The starting design was a 117-residue nanobody that sat against bacterial phosphopantetheine adenylyltransferase, an enzyme of coenzyme A biosynthesis, using all three CDRs and part of its framework. All the complexes described here were predicted, and effects on binding were inferred from scoring their interfaces, with nothing measured. Numbering is sequential along each chain rather than by an antibody scheme.

Target: MGNAVIYPGSFDPPTEGHMNVIERASKVFDRVIVAVAINSTKQSVFTPDERVSLLKKIFKDNASIEVDKFEDRLLVDYAKSKKVNVIIRGLRTVSDYEFENQMSLANRKLAPNIEILFMMAESRYSHFSSSLIKEIARLGGPVEGMLDPSIAKKLKEKLLK

Starting nanobody: QVQLQESGGGLVQAGGSLRLSCKASGIISRLHYTTWYRQAPGKERELVALITSSGITLTVDSVKGRFTISRDNVQNTVYLEMNNLKPEDTAVYYCNANMRVGDVDYWGQGTQVTVSS

Co-folded model of the target and the binder:
């Protein structure tokens, strides 16, 4: 077993903030599994396969990074199935900490052998979630600098047609 | 838990003004962003305006220059100032708030705005 980590998220779309966390994690861990979580409770703009494809294209030249998807299972059960004991979460601001700590404590109770680590987002990315970026794009607002240019183009095509 | 209460709707003549309020039961600075939507009879709900926790604002082109969104963190309230109202602005206006963590949306009950010609 190498020094591996799971970075879960919806990635709908993948953002520059996500890319920053993935890239920094790949410098700390030998293997980073970017895990697209399929959540049926919210309408997605990109299909799970599209999200996986976008991430794979961006990281095609980094052998430390692999992209996967999972559905209909607890995150800790997914981690066990991959034989990975470390999950990372991004923190954008200090105000996120209270919620993330409560979720982390609950996950540790369910799977005490799985560690949850936090990586603080760089300040330039801390205010822009995928959900907010989608709303900005729907209003015709600029999303340059928040998304990879190819992802930004595809997002606008999906929302403004 | 966040609960949202809209107010300030009503009947107004074309060219008039209204201010809608969306009061939150929690601290609105914990919200990632707040959005006003509207839905006219027989039409789909549409985005009108958005304000982020950092104060960035956007409005849809059809109301640009007429509507202004703002926030008062002391009153835990988001406002939509609507000026130079037109009959096509007639709709139920809904407040939506997105939580920073968990990406959870909360909706208000809506407030009716009717603009007579």
């Amino acid at each position: 077993m190498g020094n591996a980590v799971i970075y879960p998220g919806s990635f709908d779309p993948p953002t520059e903030g996500h890319m920053n966390v993935i890239e920094r994690a790949s410098k700390v861990f030998d293997r980073v599994i970017v895990a697209v979580a399929i959540n049926s409770t919210k309408q997605s703009v990109f299909t799970p396969d599209e999200r996986v494809s976008l991430l794979k294209k961006i990281f095609k030249d980094n052998a430390s990074i692999e992209v996967d998807k999972f559905e209909d299972r607890l995150l800790v059960d997914y981690a066990k199935s991959k034989k990975v004991n470390v999950i990372i979460r991004g923190l954008r601001t200090v105000s996120d900490y209270e919620f993330e700590n409560q979720m982390s404590l609950a996950n540790r109770k369910l799977a005490p052998n799985i560690e949850i680590l936090f990586m603080m987002a760089e300040s330039r990315y801390s205010h822009f979630s995928s959900s907010l970026i989608k709303e900005i794009a729907r209003l015709g607002g600029p999303v340059e600098g928040m998304l990879d240019p190819s992802i930004a183009k595809k997002l606008k095509e999906k929302l403004l047609k | 838990q966040v609960q949202l209460q809209e107010s300030g709707g009503g009947l107004v003549q074309a060219g008039g003004s209204l201010r809608l309020s969306c009061k939150a039961s929690g601290i609105i600075s914990r919200l990632h962003y707040t959005t006003w939507y509207r839905q006219a009879p027989g039409k789909e709900r549409e985005l009108v305006a958005l304000i982020t926790s950092s104060g960035i604002t956007l409005t849809v082109d059809s109301v640009k220059g007429r509507f202004t969104i703002s926030r008062d963190n002391v009153q835990n309230t988001v406002y939509l100032e609507m000026n130079n109202l037109k009959p096509e602005d007639t709709a139920v206006y809904y407040c939506n708030a997105n939580m920073r963590v968990g990406d959870v949306d909360y909706w208000g009950q809506g407030t009716q705005v009717t603009v007579s010609s």

Much of the contact was with a target helix carrying S131, L132, E135, I136, R138 and L139. The nanobody covered it with H32 and Y33 from CDR1, L50, T52 and L58 from CDR2, and framework residues Y37 and L47. CDR3 reached the target's K42, R92, T93 and F99, while the nanobody's R30 paired with target E98.

The first step was L58V+M99T+G102N. L58 lay against target I136, L139 and G141, while in CDR3, M99 had no lasting contact and G102 only grazed target F99. The modelled interface deteriorated sharply. The variant could not be placed reliably on the target, so there were no new contacts to read and no way to single out one substitution.

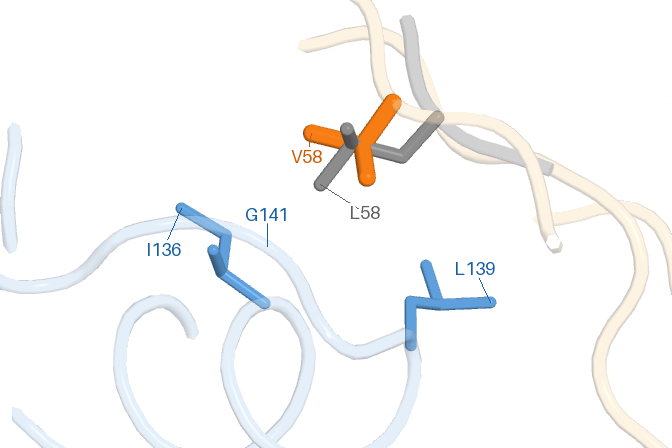
L58V beside target I136, L139 and G141, with the old side chain in gray, the new one in orange and target residues in blue. In every panel, a dashed line is a polar contact in that particular model; only those that persist from model to model count as bonds in the text.

Next, again from the starting design, came Y33K. The tyrosine rested on target S131, L132 and E135. The substitution was expected to hurt badly, and no dependable binding mode emerged. Lysine might look like a good partner for E135, but a thin, flexible chain probably cannot replace a broad ring lying across the helix.

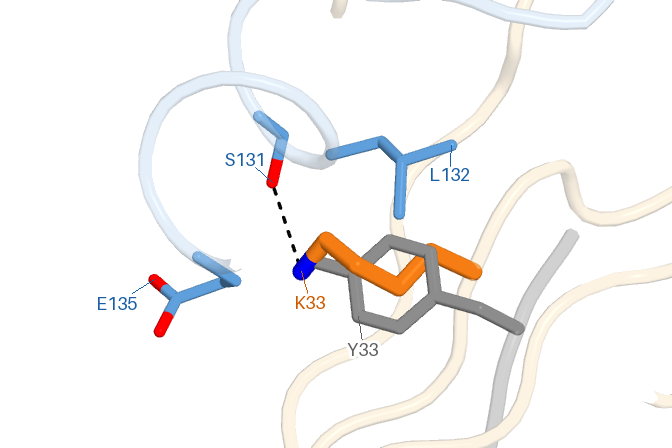
Y33K with target S131, L132 and E135.

Y33G+I56T+D103V changed that tyrosine together with I56, which touched target F128, and D103, which formed a salt bridge to target K42 and a hydrogen bond to S131. This was far inferior by the score, with the nanobody's placement left uncertain. Losing a ring, a hydrophobic contact and a charge at once offered several plausible causes.

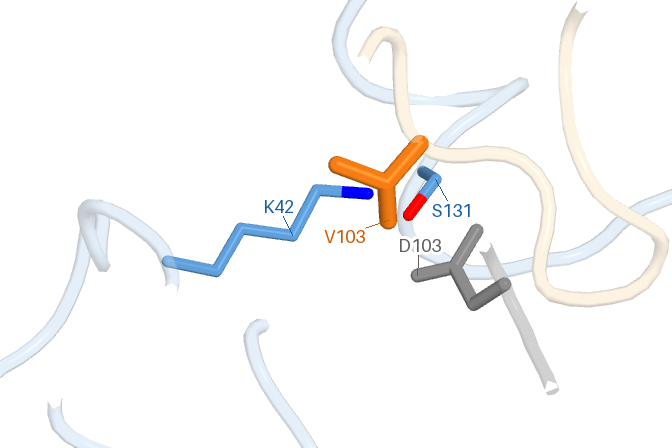
D103V near target K42 and S131, with the variant laid onto the earlier design's pose.

In H32R+Y33R+L58M, two of the positions have already been described. The third, H32, sat against target H127, S129 and L132 and hydrogen-bonded to S129. The combination was predicted to be very harmful and gave no trustworthy complex. Two adjacent arginines may have been too long and too charged for a surface previously met by rings, although L58M could also have contributed.

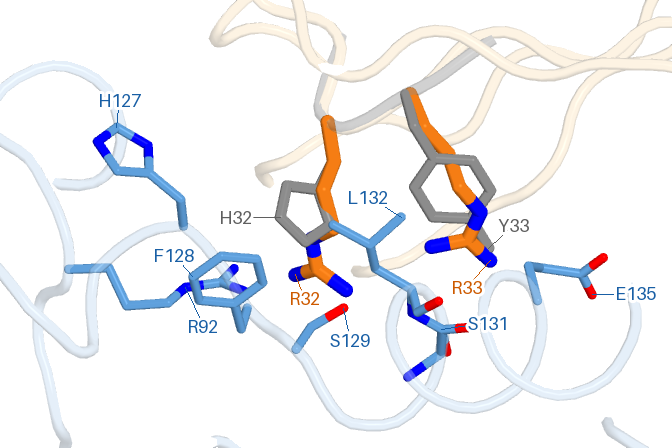
H32R and Y33R, laid onto the earlier design's pose, among target R92, H127, F128, S129, S131, L132 and E135.

D103G then tested the aspartate that held target K42 and S131 on its own. The modelled interface became much worse, with no convincing docked position. Glycine removes both polar interactions and loosens the backbone, so the aspartate probably helped hold CDR3 in place.

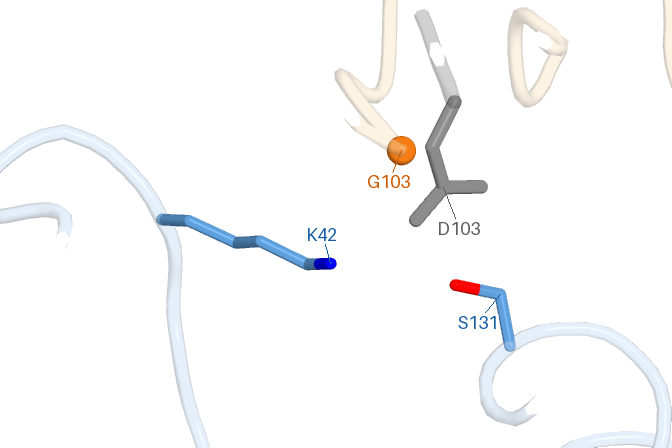
D103G with target K42 and S131.

The next step was L50Y+D103Q+D105Q. L50 nestled against target L132, E135 and L139, D103 had its two polar partners, and D105 made no regular contact. These substitutions were expected to hurt severely, and the binding mode was again unresolved. Tyrosine may have crowded the helix, and glutamine cannot form a salt bridge, but the effects could not be separated.

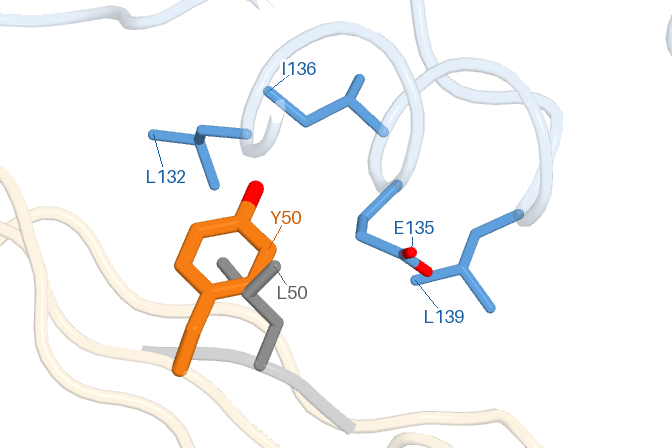
L50Y beside target L132, E135, I136 and L139.

Y33F+L58K+V101M altered two residues on the helix along with V101, which touched target F99. The variant was markedly inferior by the score and lacked a reliable placement. Phenylalanine keeps the ring, so it is tempting to blame the missing hydroxyl. However, putting a lysine beside target I136 and L139, or lengthening residue 101, could equally have been responsible.

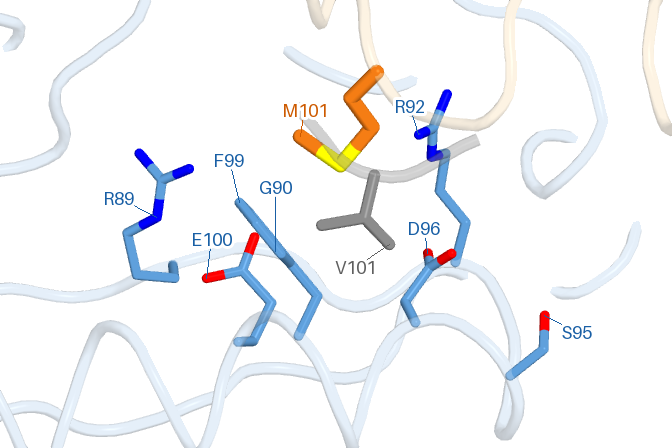
V101M, laid onto the earlier design's pose, with target R89, G90, R92, S95, D96, F99 and E100.

Y33H+S54N+L58F revisited Y33 and L58 on the helix and added S54, a CDR2 residue with no consistent target contact. It was predicted to do substantial harm, leaving no credible complex to inspect. Histidine may have been too small and polar at 33, or phenylalanine too bulky at 58.

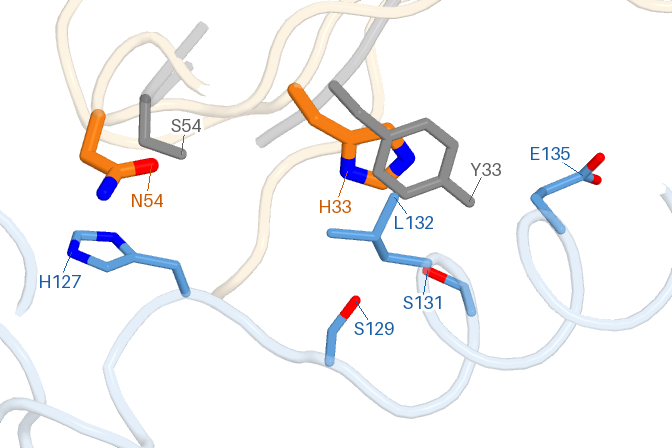
Y33H and S54N with target H127, S129, S131, L132 and E135.

Still from the starting design came R30H+L58V+D105N. R30 formed the salt bridge to target E98, L58 touched I136, L139 and G141, and D105 had no steady partner. The modelled interface improved, and this became the best design so far. H30 lay against target S95 and hydrogen-bonded to it, V58 kept I136 and L139 while giving up G141, and N105 stayed out of contact. A compact polar ring may suit the S95 region better than a long arginine, though none of the three was isolated. L58V had also been in the first step, so that loss could not be blamed on valine alone.

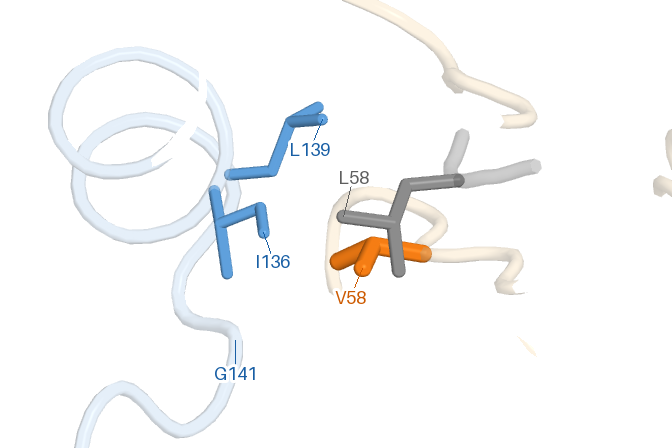
L58V with target I136, L139 and G141.

On that background, T52S removed a methyl group from a CDR2 residue touching target L132. It was predicted to be helpful and was carried forward. Serine still touched L132, while elsewhere I56 lost its contact with target F128 and R100 lost target T93. Those contacts do not explain the gain, though the smaller side chain may have let the loop settle more comfortably.

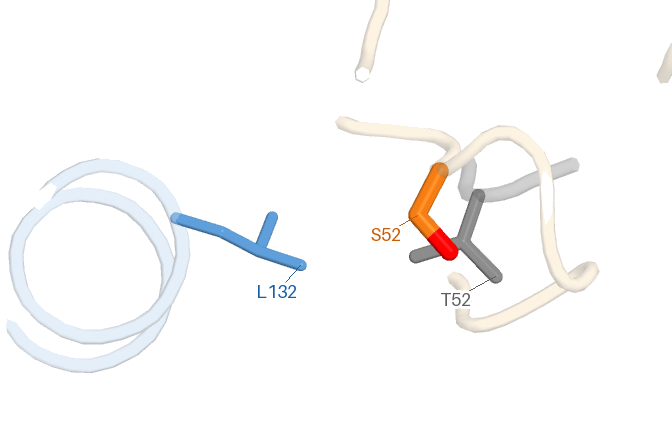
T52S next to target L132.

S54A+R100W+G102N followed. In the best design so far, S54 touched target H127, R100 lay against the like-charged target R92, and G102 had no lasting contact. The variant was superior by the score, and all three substitutions were kept. W100 spread across target R92, T93, S95, H127 and F128, N102 reached F99, and A54 retained H127. Replacing a repulsive charge with a large aromatic surface was the likeliest benefit, although it was not tested alone. The gain came despite D103 losing its salt bridge to target K42, so that pairing was not indispensable in the models.

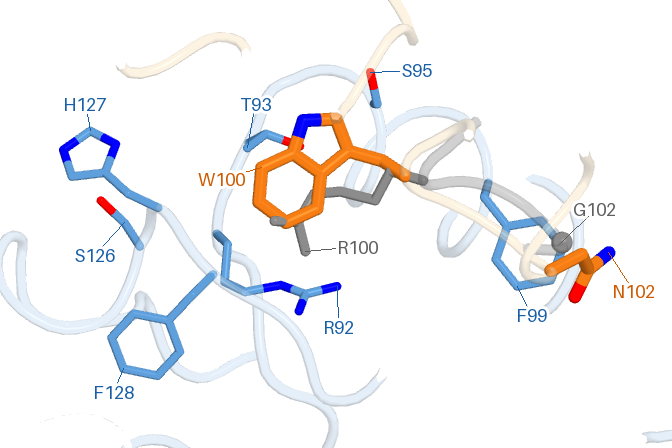
R100W and G102N among target R92, T93, S95, F99, S126, H127 and F128.

Then came S52T+W100G+N105S, at the serine on target L132, the tryptophan spanning the R92 to F128 patch, and an asparagine without a partner. The modelled interface deteriorated greatly, and the substitutions were dropped. G100 only brushed R92, T52 still met L132, and S105 made no steady contact. H30 lost a hydrogen bond to target E98, and contacts gained by H32 with target H127 and by Y37 and L47 with E135 did not compensate. Removing the tryptophan probably mattered most, but the step also undid the favorable T52S.

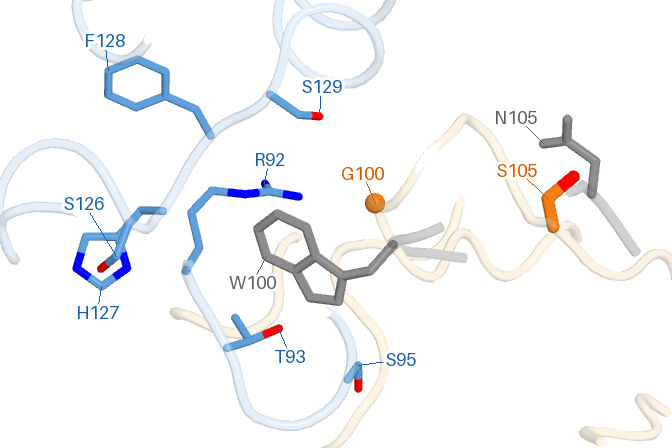
W100G and N105S with target R92, T93, S95, S126, H127, F128 and S129.

H30L+I56L+N102G was made from the same parent. There, H30 hydrogen-bonded to target S95 and E98, I56 skimmed L132, I136 and M146, and N102 touched F99. The set was expected to hurt and was not kept. L30 still lay against S95 but could form neither hydrogen bond, G102 lost F99, and W100 lost target F128. L56 did settle against target I136, and Y37 gained a hydrogen bond to E135. The result suggested that position 30 benefits from a polar side chain, with the loss at 102 another possible cause.

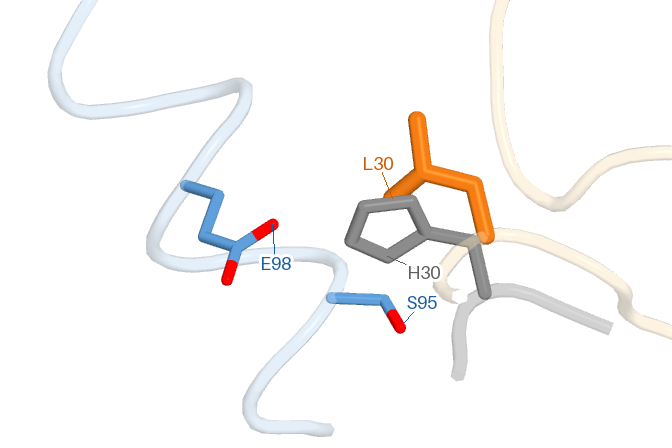
H30L with target S95 and E98.

L31I+T57I+M99T+V104A changed four residues across the three CDRs, none in steady contact with the target. The modelled interface improved, making this the best design so far. The new side chains made no steady contacts either, but D103 regained its salt bridge to target K42 and W100 lost S95. Any benefit was presumably indirect, through loop shape. This design now contained all three substitutions from the first step, a reminder that their effect depended on the surrounding sequence.

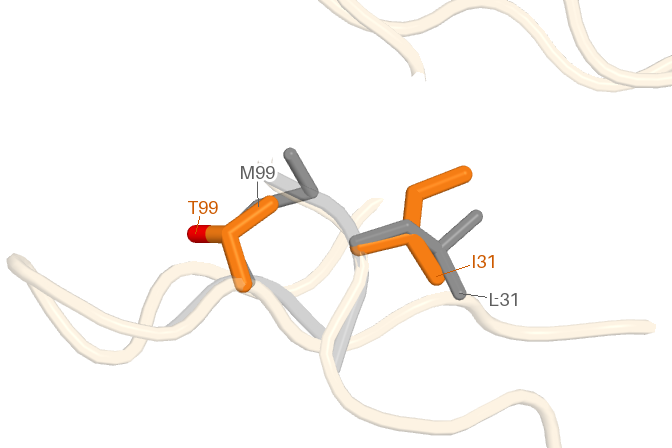
L31I and M99T, with no target residue close enough to be drawn.

Y33N was tried on this design, in which the tyrosine lay over target S131, L132 and E135 and hydrogen-bonded to the S131 backbone. It was predicted to be highly harmful, and the nanobody no longer had a well-defined position. Asparagine can form hydrogen bonds, but it probably lacked the reach and surface to do the tyrosine's job.

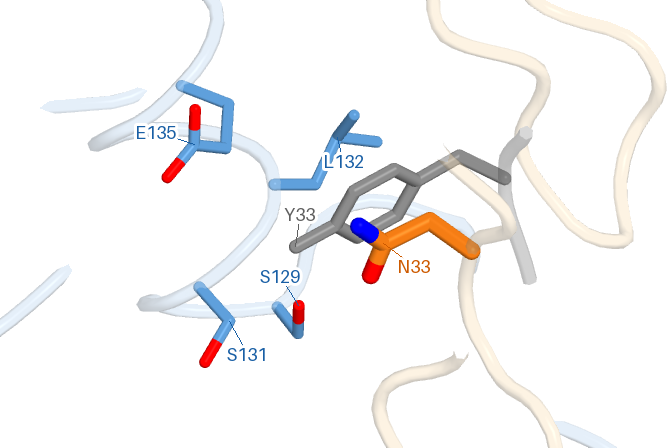
Y33N with target S129, S131, L132 and E135.

Y33T replaced the same tyrosine, with the same contacts at stake. It was far inferior by the score and produced no reliable complex. A hydroxyl on a short, branched side chain was apparently no substitute for one held at the end of a ring.

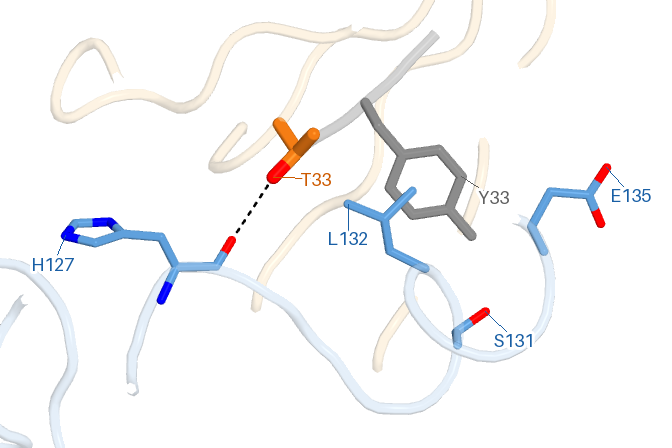
Y33T with target H127, S131, L132 and E135.

The best design overall was therefore the one reached with L31I+T57I+M99T+V104A, which also carried R30H+T52S+S54A+L58V+R100W+G102N+D105N. It was far superior to the starting design by the score, and its interface was predicted with confidence.

Final nanobody: QVQLQESGGGLVQAGGSLRLSCKASGIISHIHYTTWYRQAPGKERELVALISSAGIIVTVDSVKGRFTISRDNVQNTVYLEMNNLKPEDTAVYYCNANTWVNDANYWGQGTQVTVSS

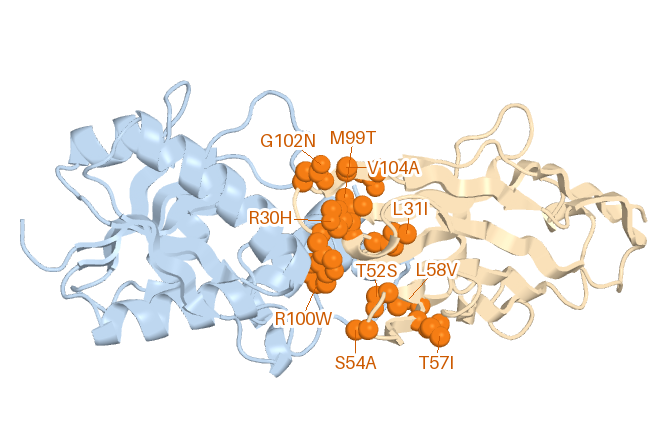
The whole final complex, with the target in pale blue, the nanobody in pale orange and side chains that differ from the start as orange spheres.

For this target, the predictions favor covering the S131 to L139 helix with a tyrosine at binder position 33 and modest aliphatic side chains at 47, 50 and 58. Around these, they favor a small serine at 52 against target L132, H32 hydrogen-bonding to S129, and Y37 hydrogen-bonding to E135. On the neighboring surface, they favor a large aromatic at binder position 100 over target R92, T93, H127 and F128, a polar histidine at 30 by S95 and E98, valine at 101 against F99, and aspartate at 103 toward K42 and S131.

The clearest things to avoid are replacing Y33 and stripping away the D103 side chain, since single substitutions at each were predicted to be very harmful. With less certainty, because they came in combinations, the predictions also disfavor bulky or positively charged replacements along the helix, leucine at 30, and either glycine or an arginine facing target R92 at 100.